# Mutations in a nanobody designed against RumA

The target is the 23S rRNA (uracil-5-)-methyltransferase RumA from the Bacteroidota/Chlorobiota group.

Target sequence, possibly a single domain: MVNLVTSEDRPELVRELSDALLEAFPAITTVINNINDRPTPTAVGRYEHILHGPGYITDHIGPYEFEIGANAFFQTNTRQAERLYDVARRYAEIQAGDTLYDLYCGVGTLTLFLSDKASNVLGIELSEVAIGNARQNAKKNGVKNVDFLQGDIQEVFKEEVVSRHGMPDCLITDPPRAGMHPDVVDQLNKLKVPKMVYVSCNSATMARDLKKLNEVYCIEEIQPVDMFPQTYHIETVARLRLK

Starting nanobody, numbered sequentially rather than by an antibody scheme: QVQLVESGGGPVEAGGSLRLSCAASGRTFDIDVFAWFRQAPGKEREFLSVLMWEDGSASIADSVKGRFTMSRDPAKITVYLQMNGLKPEDTAVYYCAATERRLARLPGLTFLYVDWGQGTQVTVSS

Backbone model:
Amino acid sequence: MVNLVTSEDRPELVRELSDALLEAFPAITTVINNINDRPTPTAVGRYEHILHGPGYITDHIGPYEFEIGANAFFQTNTRQAERLYDVARRYAEIQAGDTLYDLYCGVGTLTLFLSDKASNVLGIELSEVAIGNARQNAKKNGVKNVDFLQGDIQEVFKEEVVSRHGMPDCLITDPPRAGMHPDVVDQLNKLKVPKMVYVSCNSATMARDLKKLNEVYCIEEIQPVDMFPQTYHIETVARLRLK
Amino acid sequence: QVQLVESGGGPVEAGGSLRLSCAASGRTFDIDVFAWFRQAPGKEREFLSVLMWEDGSASIADSVKGRFTMSRDPAKITVYLQMNGLKPEDTAVYYCAATERRLARLPGLTFLYVDWGQGTQVTVSS
């Protein structure tokens, strides 16, 4: 049984995700959808003061600041990004002393959002521009427990890197539309990471990757998040735990 | 590498219209999001619009809503900014930007975009 948790009733989007899961996992006999319409626990009062002019909207997301324009479109997207990051944080369950890996870390926004609870963090990203921006973001925010590596994840994410940076207690992966390289999935199955979170923009490649990961990991919960309400684009977050 | 080439800028009279184009070439497989920004002299870059490449859906900044629209041509891997009712305050260099959706979760932040065009000048005379 797989439980799809959503914040509102989105039957078309839930069906697309369910169909991808059922194709990837033929043994699934039951898929249910639970709707959780609870409001987010974000700092709503701060948004109201900043939202009336050009200002800082993301300074309400933990101790880290990201400059966002005061446009109403941006404010809506900020709330959806906060929901996505809050789901990822809840699923990660980072404990003090944990080593965190962030695969496909991009410009390091989620990396920094999660870093305050971890002992050390490693971010890996292919894009040289994105990694440069990630390092700048860490510096601007005074974050010192994060290392960023530029390169193909399938080439970088190997035994040498793990021995240098420590075994991950928690791992976030946020791959592009193509999903993860098969060698990256194989490495994750070899490492047997206790706590893993998969963030996806593509339900089909996510389902493919989850099928291989399910050889070693339980897929405990999956939550779709509507990232662009005006455009109806969905991101999906999966909680995985070692079997 | 992705190359973004803007065109269609130039001088225009107040009240007039222009259509900007941004053609993408190179390794375009990973582009999910296009955006338009502008930068007036002595000011920071201002977000104008974002388009999701997959379905062509777009959103426009409130400052230009009702005057500007964003669209695409999937066959040419090209996005457009249609600018109507132009004002002298619209004088700026207009930039096209692109990135993956996972990077642009907060689409107004310039540092989330990994590919940028060289810009095209729009000059609106009074």
């Amino acid at each position: 049984m797989v439980n799809l948790v959503t914040s509102e009733d989105r039957p078309e989007l839930v069906r697309e995700l369910s169909d991808a899961l059922l194709e990837a996992f033929p043994a699934i006999t039951t898929v249910i959808n639970n709707i959780n319409d609870r409001p987010t626990p974000t700092a709503v009062g701060r948004y109201e003061h900043i939202l009336h002019g050009p200002g800082y909207i993301t300074d309400h997301i933990g101790p880290y600041e990201f400059e966002i324009g005061a446009n109403a479109f941006f404010q809506t997207n900020t709330r959806q990004a906060e929901r996505l990051y809050d789901v990822a944080r809840r699923y990660a369950e980072i404990q003090a002393g944990d080593t965190l890996y962030d695969l496909y870390c991009g410009v390091g926004t989620l990396t920094l959002f999660l870093s305050d609870k971890a002992s050390n963090v490693l971010g890996i990203e292919l894009s040289e521009v994105a990694i440069g921006n990630a390092r700048q973001n860490a510096k601007k925010n005074g974050v010192k427990n994060v290392d960023f590596l530029q390169g193909d994840i399938q080439e970088v994410f190997k035994e040498e890197v793990v021995s240098r940076h420590g075994m991950p207690d928690c791992l976030i992966t946020d791959p592009p539309r193509a999903g993860m390289h098969p060698d990256v999935v194989d490495q994750l199955n070899k490492l047997k990471v206790p706590k893993m979170v998969y963030v996806s923009c593509n339900s089909a490649t996510m389902a493919r990757d989850l099928k291989k990961l399910n050889e070693v990991y339980c897929i405990e919960e999956i939550q779709p998040v509507d990232m662009f309400p005006q455009t109806y684009h969905i991101e999906t977050v999966a909680r995985l735990r070692l079997k | 590498q992705v190359q973004l080439v803007e065109s269609g800028g130039g001088p225009v009279e107040a009240g007039g219209s222009l259509r900007l184009s941004c053609a993408a070439s190179g390794r375009t497989f990973d582009i999910d999001v296009f955006a338009w920004f502008r930068q007036a002299p002595g000011k920071e870059r201002e977000f104008l619009s974002v388009l999701m490449w997959e379905d062509g859906s777009a959103s426009i900044a409130d400052s230009v809503k009702g005057r500007f629209t964003m669209s695409r041509d999937p066959a040419k891997i090209t996005v457009y900014l249609q600018m109507n009712g132009l004002k002298p305050e619209d004088t700026a260099v207009y930039y096209c930007a692109a990135t993956e959706r996972r990077l642009a979760r907060l689409p107004g932040l310039t540092f989330l975009y990994v590919d940028w065009g060289q810009g095209t000048q729009v000059t609106v005379s009074s």

Nothing here is measured: all structures and effects on binding are model predictions.

## 1. R101K

R101, in the nanobody's CDR3, forms a salt bridge with target E235, hydrogen-bonds to H233 and the C201 backbone, and lies against C201. Replacing it with lysine is expected to leave affinity about the same, and the starting sequence remains the working design.

K101 retains only the packing against C201, while nanobody R102 gains contact with target P176. Lysine keeps the charge but lacks the branched guanidinium group, so the result suggests that arginine's particular hydrogen bonds are dispensable.

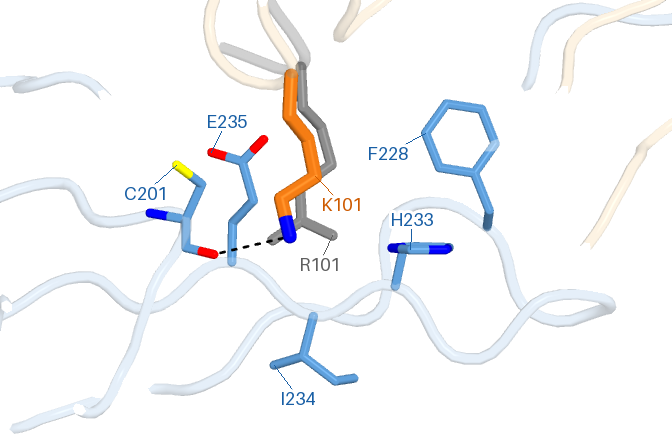
R101K near target C201, H233 and E235, with the old side chain in gray, the new one in orange and target residues in blue. Dashes in these pictures mark polar contacts in a single prediction; only those that persist from model to model count as bonds in the text.

## 2. P107Y

CDR3 residue P107 rests against target F73, N77 and F228. With tyrosine here, no appreciable change in affinity is expected, and the mutation is not kept.

Y107 touches F73 and F228 but not N77. The nanobody also repositions, and its V50 and S59 lose contact with target F73. An aromatic ring suits these phenylalanines, but any benefit may be offset by the packing lost nearby.

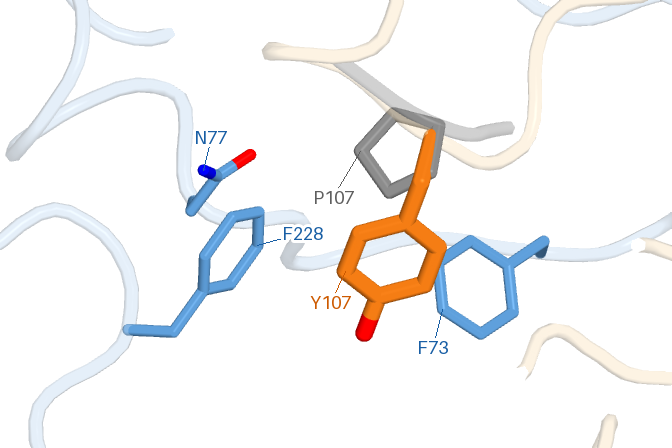
P107Y beside target F73, N77 and F228.

## 3. R102W and L109G

Both mutations lie in CDR3. R102 forms a salt bridge with target E125, hydrogen-bonds to the Y104 backbone and touches D174, while L109 contacts target I68. The pair is expected to reduce affinity greatly and is discarded.

The mutant cannot be placed reliably on the target. Tryptophan removes a positive charge from an acidic site, and glycine removes a hydrophobic side chain while loosening the loop. Either could be responsible.

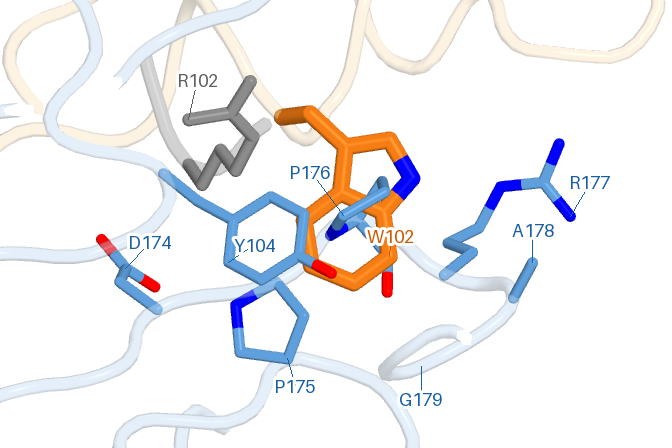
R102W, with the mutant overlaid on the earlier pose, near target Y104, D174 and P176.

## 4. R101Y and F111Y

This mutant replaces R101, the partner of target C201, H233 and E235, along with CDR3 residue F111. The latter contacts target F66, V107, N133 and N137 and makes a backbone hydrogen bond to N133. Together, the tyrosines are expected to reduce affinity sharply, so the working design is unchanged.

No dependable binding geometry emerges. Y101 loses the charge that the tolerated lysine preserved, and Y111 brings a hydroxyl into a partly nonpolar site. Their contributions cannot be separated.

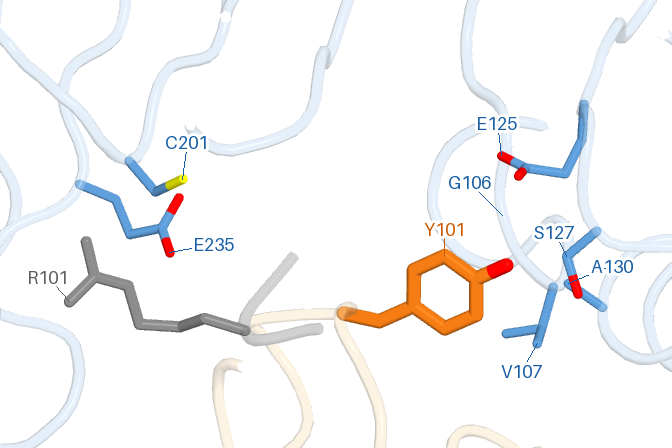
R101Y, with the mutant overlaid on the earlier pose, among target residues including E125, C201 and E235.

## 5. L106F

L106 in CDR3 lies against the helical target residues T78 and A81. Affinity is expected to be essentially unchanged with phenylalanine, and leucine stays in the working design.

The ring keeps both neighbors and also reaches target I61, F74 and Y85, but nanobody P107 loses target F228. The site evidently has room for an aromatic group, although the wider contact brings no net gain in this background.

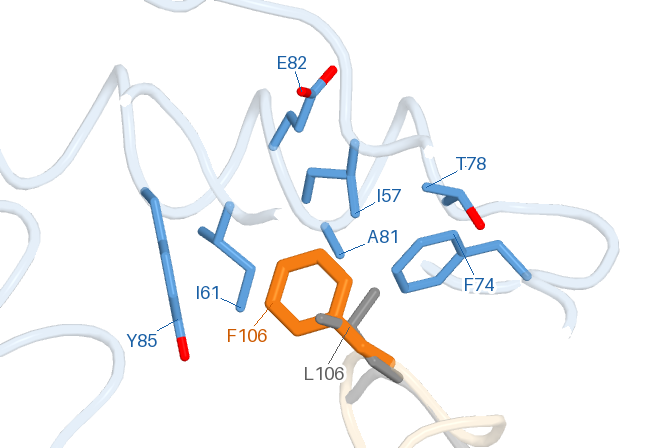
L106F with target I61, F74, T78, A81 and Y85.

## 6. F29V and A58L

F29 in CDR1 has no persistent contact with the target, and A58 in CDR2 only grazes target T231. The expected affinity of the double mutant is similar to that of the working design, and neither mutation is retained.

Neither V29 nor L58 engages the target steadily. Both positions are peripheral in this pose, which probably explains the tolerance of different side-chain sizes.

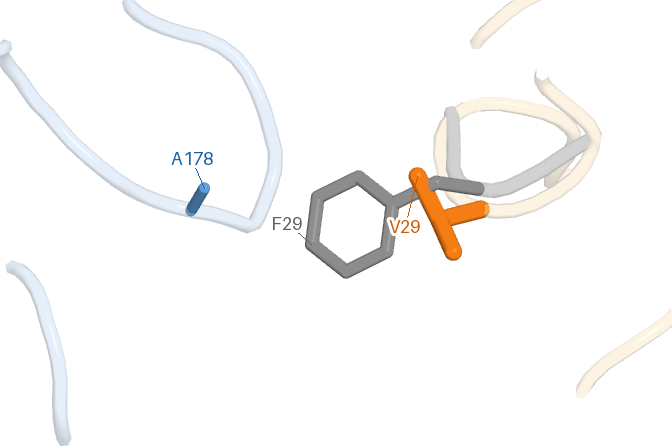
F29V near target A178.

## 7. G108R

G108 in CDR3 makes only glancing contact with target F74. Introducing arginine is expected to have little effect on affinity, so glycine is kept.

R108 lies along target N71 and F74 and hydrogen-bonds to N71, while nanobody V50 loses target F73. The new hydrogen bond may do no more than repay that loss and the cost of ordering a long, flexible side chain.

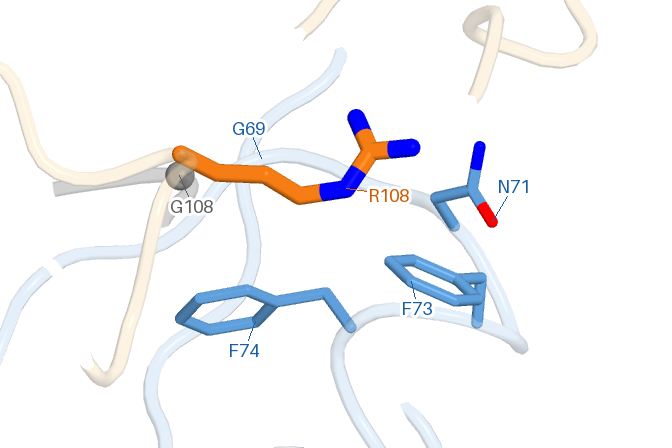
G108R beside target N71, F73 and F74.

## 8. S57D

CDR2 residue S57 touches target T231 and hydrogen-bonds to H233. Aspartate at this position is expected to reduce affinity, and the mutation is rejected.

The model gives no trustworthy arrangement of the complex. A carboxylate is larger than a hydroxyl and costlier to remove from water, and this one would sit near the nanobody's own D55. The position may therefore be unsuited to a negative charge.

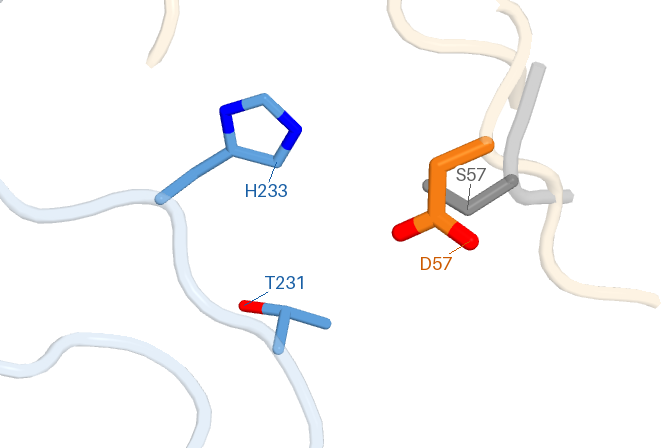
S57D near target T231 and H233.

## 9. S57A and L103F

S57, next to target T231 and H233, becomes alanine, and CDR3 residue L103, which contacts only target G106, becomes phenylalanine. This combination is expected to enhance affinity and becomes the working design.

A57 still touches T231 but cannot make serine's hydrogen bond. F103 extends from G106 to target E125 and A130, and nanobody R102 gains target P176. Fuller coverage by the ring is a plausible source of the gain, although neither mutation is tested alone. Since the serine hydrogen bond can be spared here, its loss is unlikely to be the whole explanation for S57D.

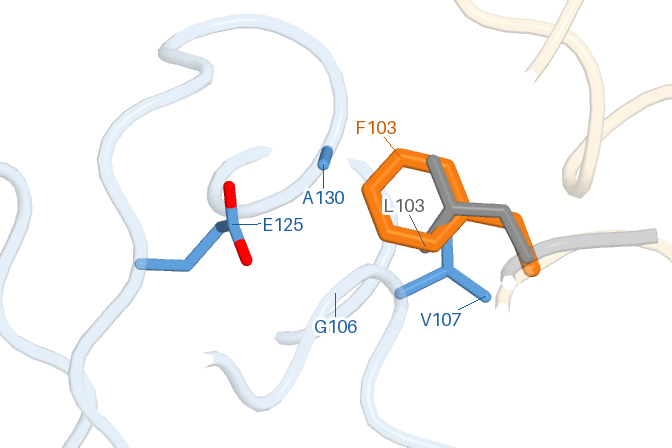
L103F against target G106, V107, E125 and A130.

## 10. R101K

In the design carrying A57 and F103, R101 still engages target C201, H233 and E235. Lysine is expected to leave affinity roughly where it is, and arginine is retained.

This time K101 touches only H233, with no salt bridge to E235. Tolerance in both backgrounds supports the inference that the exact polar network of R101 contributes little, though a positive charge may still matter.

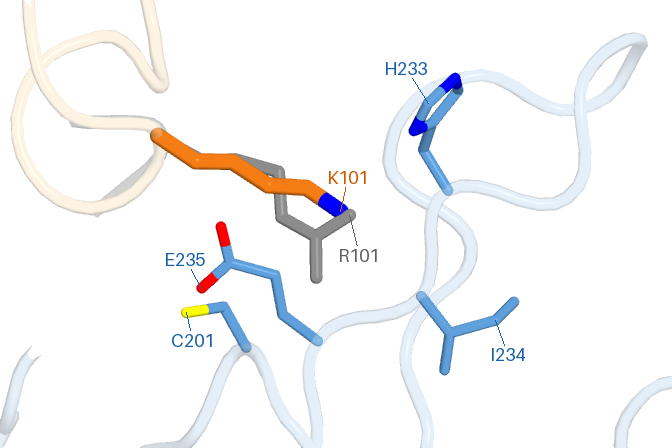
R101K near target C201, H233, I234 and E235.

## 11. D55L and R105W

D55 in CDR2 hydrogen-bonds to target H233. R105 in CDR3 lies against target L84, Y85 and M227 and forms salt bridges with D174 and E235. Making both residues hydrophobic is expected to reduce affinity severely, and the mutant is dropped.

Its position on the target is uncertain. Arginine suits this site because its aliphatic stem can meet nonpolar residues while its tip pairs with carboxylates. Tryptophan cannot balance those charges, making R105W the likelier cause, but D55L may contribute.

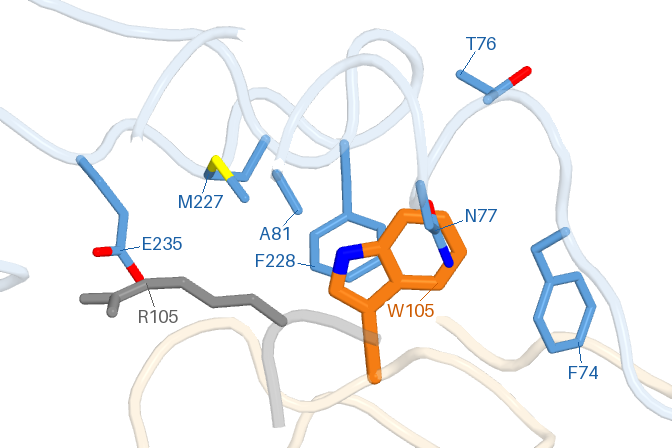
R105W, with the mutant overlaid on the earlier pose, near target F74, A81, M227 and E235.

## 12. L112A

CDR3 residue L112 sits against V107 in a target loop. Shortening it to alanine is expected to enhance affinity, and A112 joins the working design.

A112 only brushes V107, and the nanobody settles differently. Contacts disappear between nanobody D32 and target R177, nanobody L106 and target I61, and nanobody F111 and target F66. These losses do not explain the gain; the smaller residue may relieve crowding in CDR3.

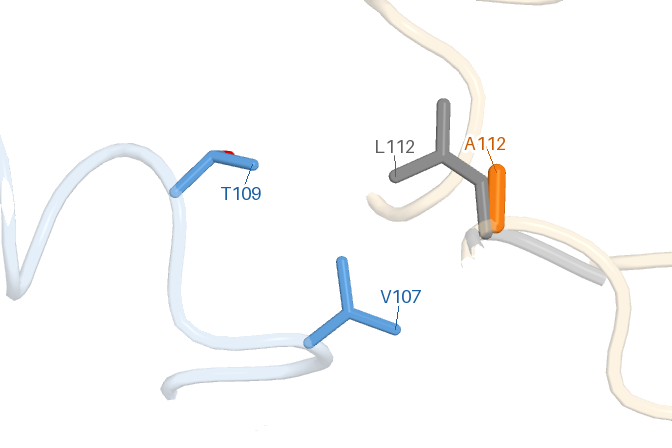
L112A beside target V107 and T109.

## 13. D55Y

D55 makes its hydrogen bond from CDR2 to target H233. Little difference in affinity is expected with tyrosine, and the working design keeps aspartate.

Y55 merely skims target T231 and Y232, and nanobody R101 loses its salt bridge to target E235. Neither polar interaction appears essential. The tolerance of a bulky, uncharged residue here also points toward R105W as the main liability in mutant 11, without proving it.

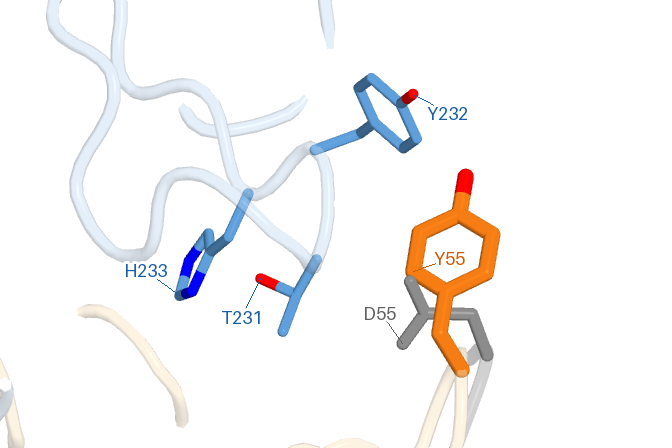
D55Y near target T231, Y232 and H233.

## 14. L106F and F111L

L106 touches target T78 and A81, while F111 now contacts only target N133, through packing and a backbone hydrogen bond. Exchanging the two residue types is expected to enhance affinity, and both mutations are carried forward.

The binding geometry adjusts. F106 meets target A81, E82 and Y85, and nanobody P107 loses target N77. L111 keeps the hydrogen bond and lies along target N133, Q136, N137 and K140, where leucine may fit the helix surface better than a rigid ring. L106F alone was neutral in mutant 5, but the background has since changed, so the gain belongs to the pair.

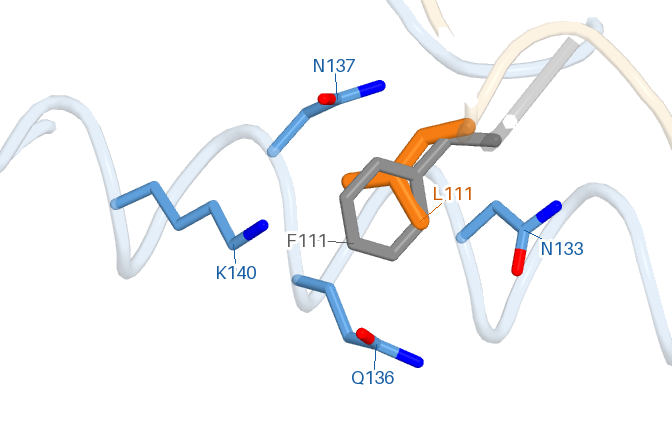
F111L along target N133, Q136, N137 and K140.

## 15. S59L

In the current working design, CDR2 residue S59 has no lasting contact with the target. Leucine is expected to give about the same affinity and is not adopted.

L59 reaches target F73, F228 and Q230, and the nanobody's framework residue F47 gains target F73. Meanwhile, nanobody F106 loses target E82. Leucine matches this aromatic patch chemically, but improved packing here may come at the expense of the fit elsewhere.

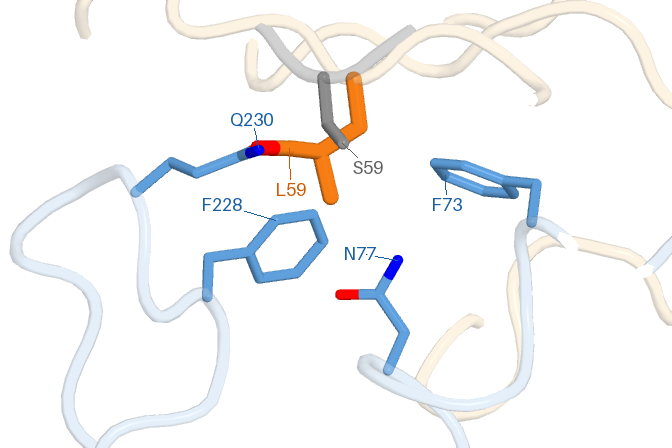
S59L with target F73, N77, F228 and Q230.

## 16. F103L and F106L

F103 covers target G106, V107, E125 and A130, and F106 contacts target A81, E82 and Y85. Returning both to leucine is expected to reduce affinity substantially, so the phenylalanines stay.

The nanobody moves, leaving L103 with only target G106 and placing L106 against target I61, F66 and T78. Nanobody L111 loses target N137 and K140. New contacts from nanobody V50, P107 and L109 to target F73, N77 and F66, respectively, do not compensate. At least one ring probably helps hold CDR3 in register, though this mutant cannot show which.

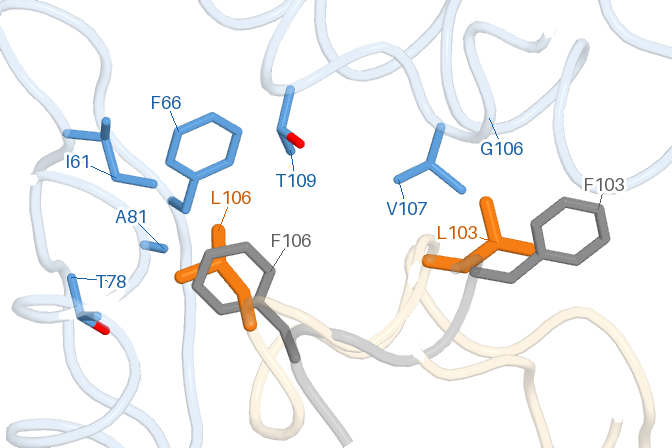
F103L and F106L near target I61, F66, T78 and G106.

## 17. I31T

I31 in CDR1 makes no sustained contact with the target. Threonine at this position is expected to enhance affinity, and the mutant becomes the working design.

T31 does not engage the target either. However, nanobody F29 gains target R177, and the nanobody's framework residue D62 gains target A72. The effect appears indirect, perhaps arising from a change in CDR1 conformation when a polar side chain replaces a hydrophobic one.

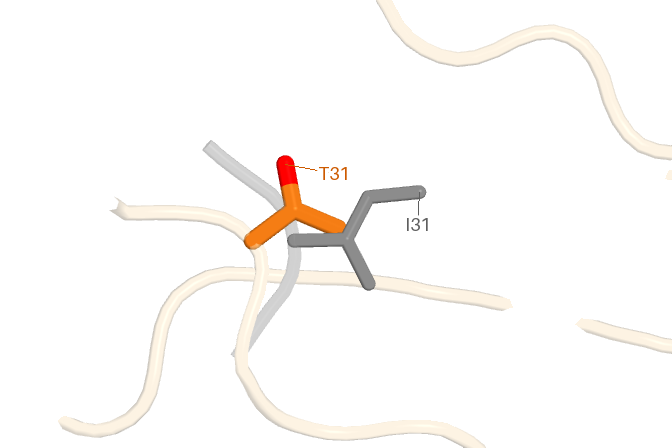
I31T, with no target residue close enough to be drawn.

## The resulting design

The best design carries I31T, S57A, L103F, L106F, F111L and L112A. Its interface is modelled with confidence, and its expected affinity is greatly enhanced relative to the start.

Final nanobody sequence: QVQLVESGGGPVEAGGSLRLSCAASGRTFDTDVFAWFRQAPGKEREFLSVLMWEDGAASIADSVKGRFTMSRDPAKITVYLQMNGLKPEDTAVYYCAATERRFARFPGLTLAYVDWGQGTQVTVSS

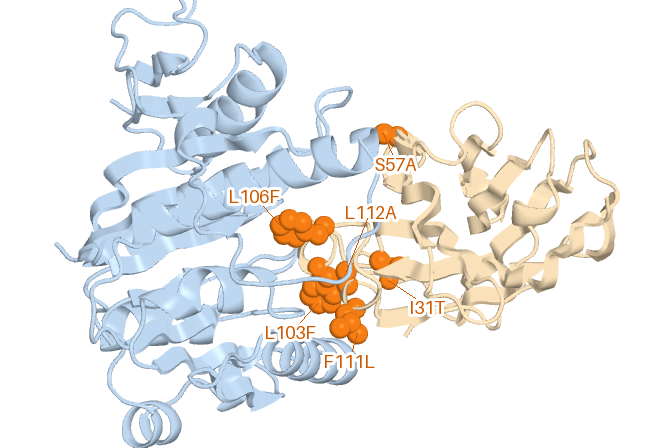
The final complex, with the target in pale blue, the nanobody in pale orange and the side chains that differ from the start as orange spheres.

## What the predictions favor

CDR3 carries most of the interface, and the predictions favor positive charge facing the target's acidic residues. Nanobody R102 pairs with target E125, R105 with D174 and E235, and R101 with E235. Lysine is tolerated at 101. Aromatic replacements at these positions are best avoided, although each was tested only alongside another mutation.

Around these charges, hydrophobic side chains of the appropriate size are favored. The preferred combination places nanobody F103 over target G106, V107 and A130, F106 against target A81 and Y85, and L111 along the target helix from N133 to K140. A small residue is favored at nanobody position 112 and threonine at 31, outside the interface.

CDR2 and the framework cover target F73, F74, F228 and H233. Here the predictions accommodate a small, neutral residue at nanobody position 57 and disfavor aspartate. Larger side chains at nanobody positions 55, 59, 107 and 108 bring no expected gain in affinity, and each costs a contact elsewhere. The predictions favor side chains that improve the fit of the whole nanobody, which extra local contacts alone do not ensure.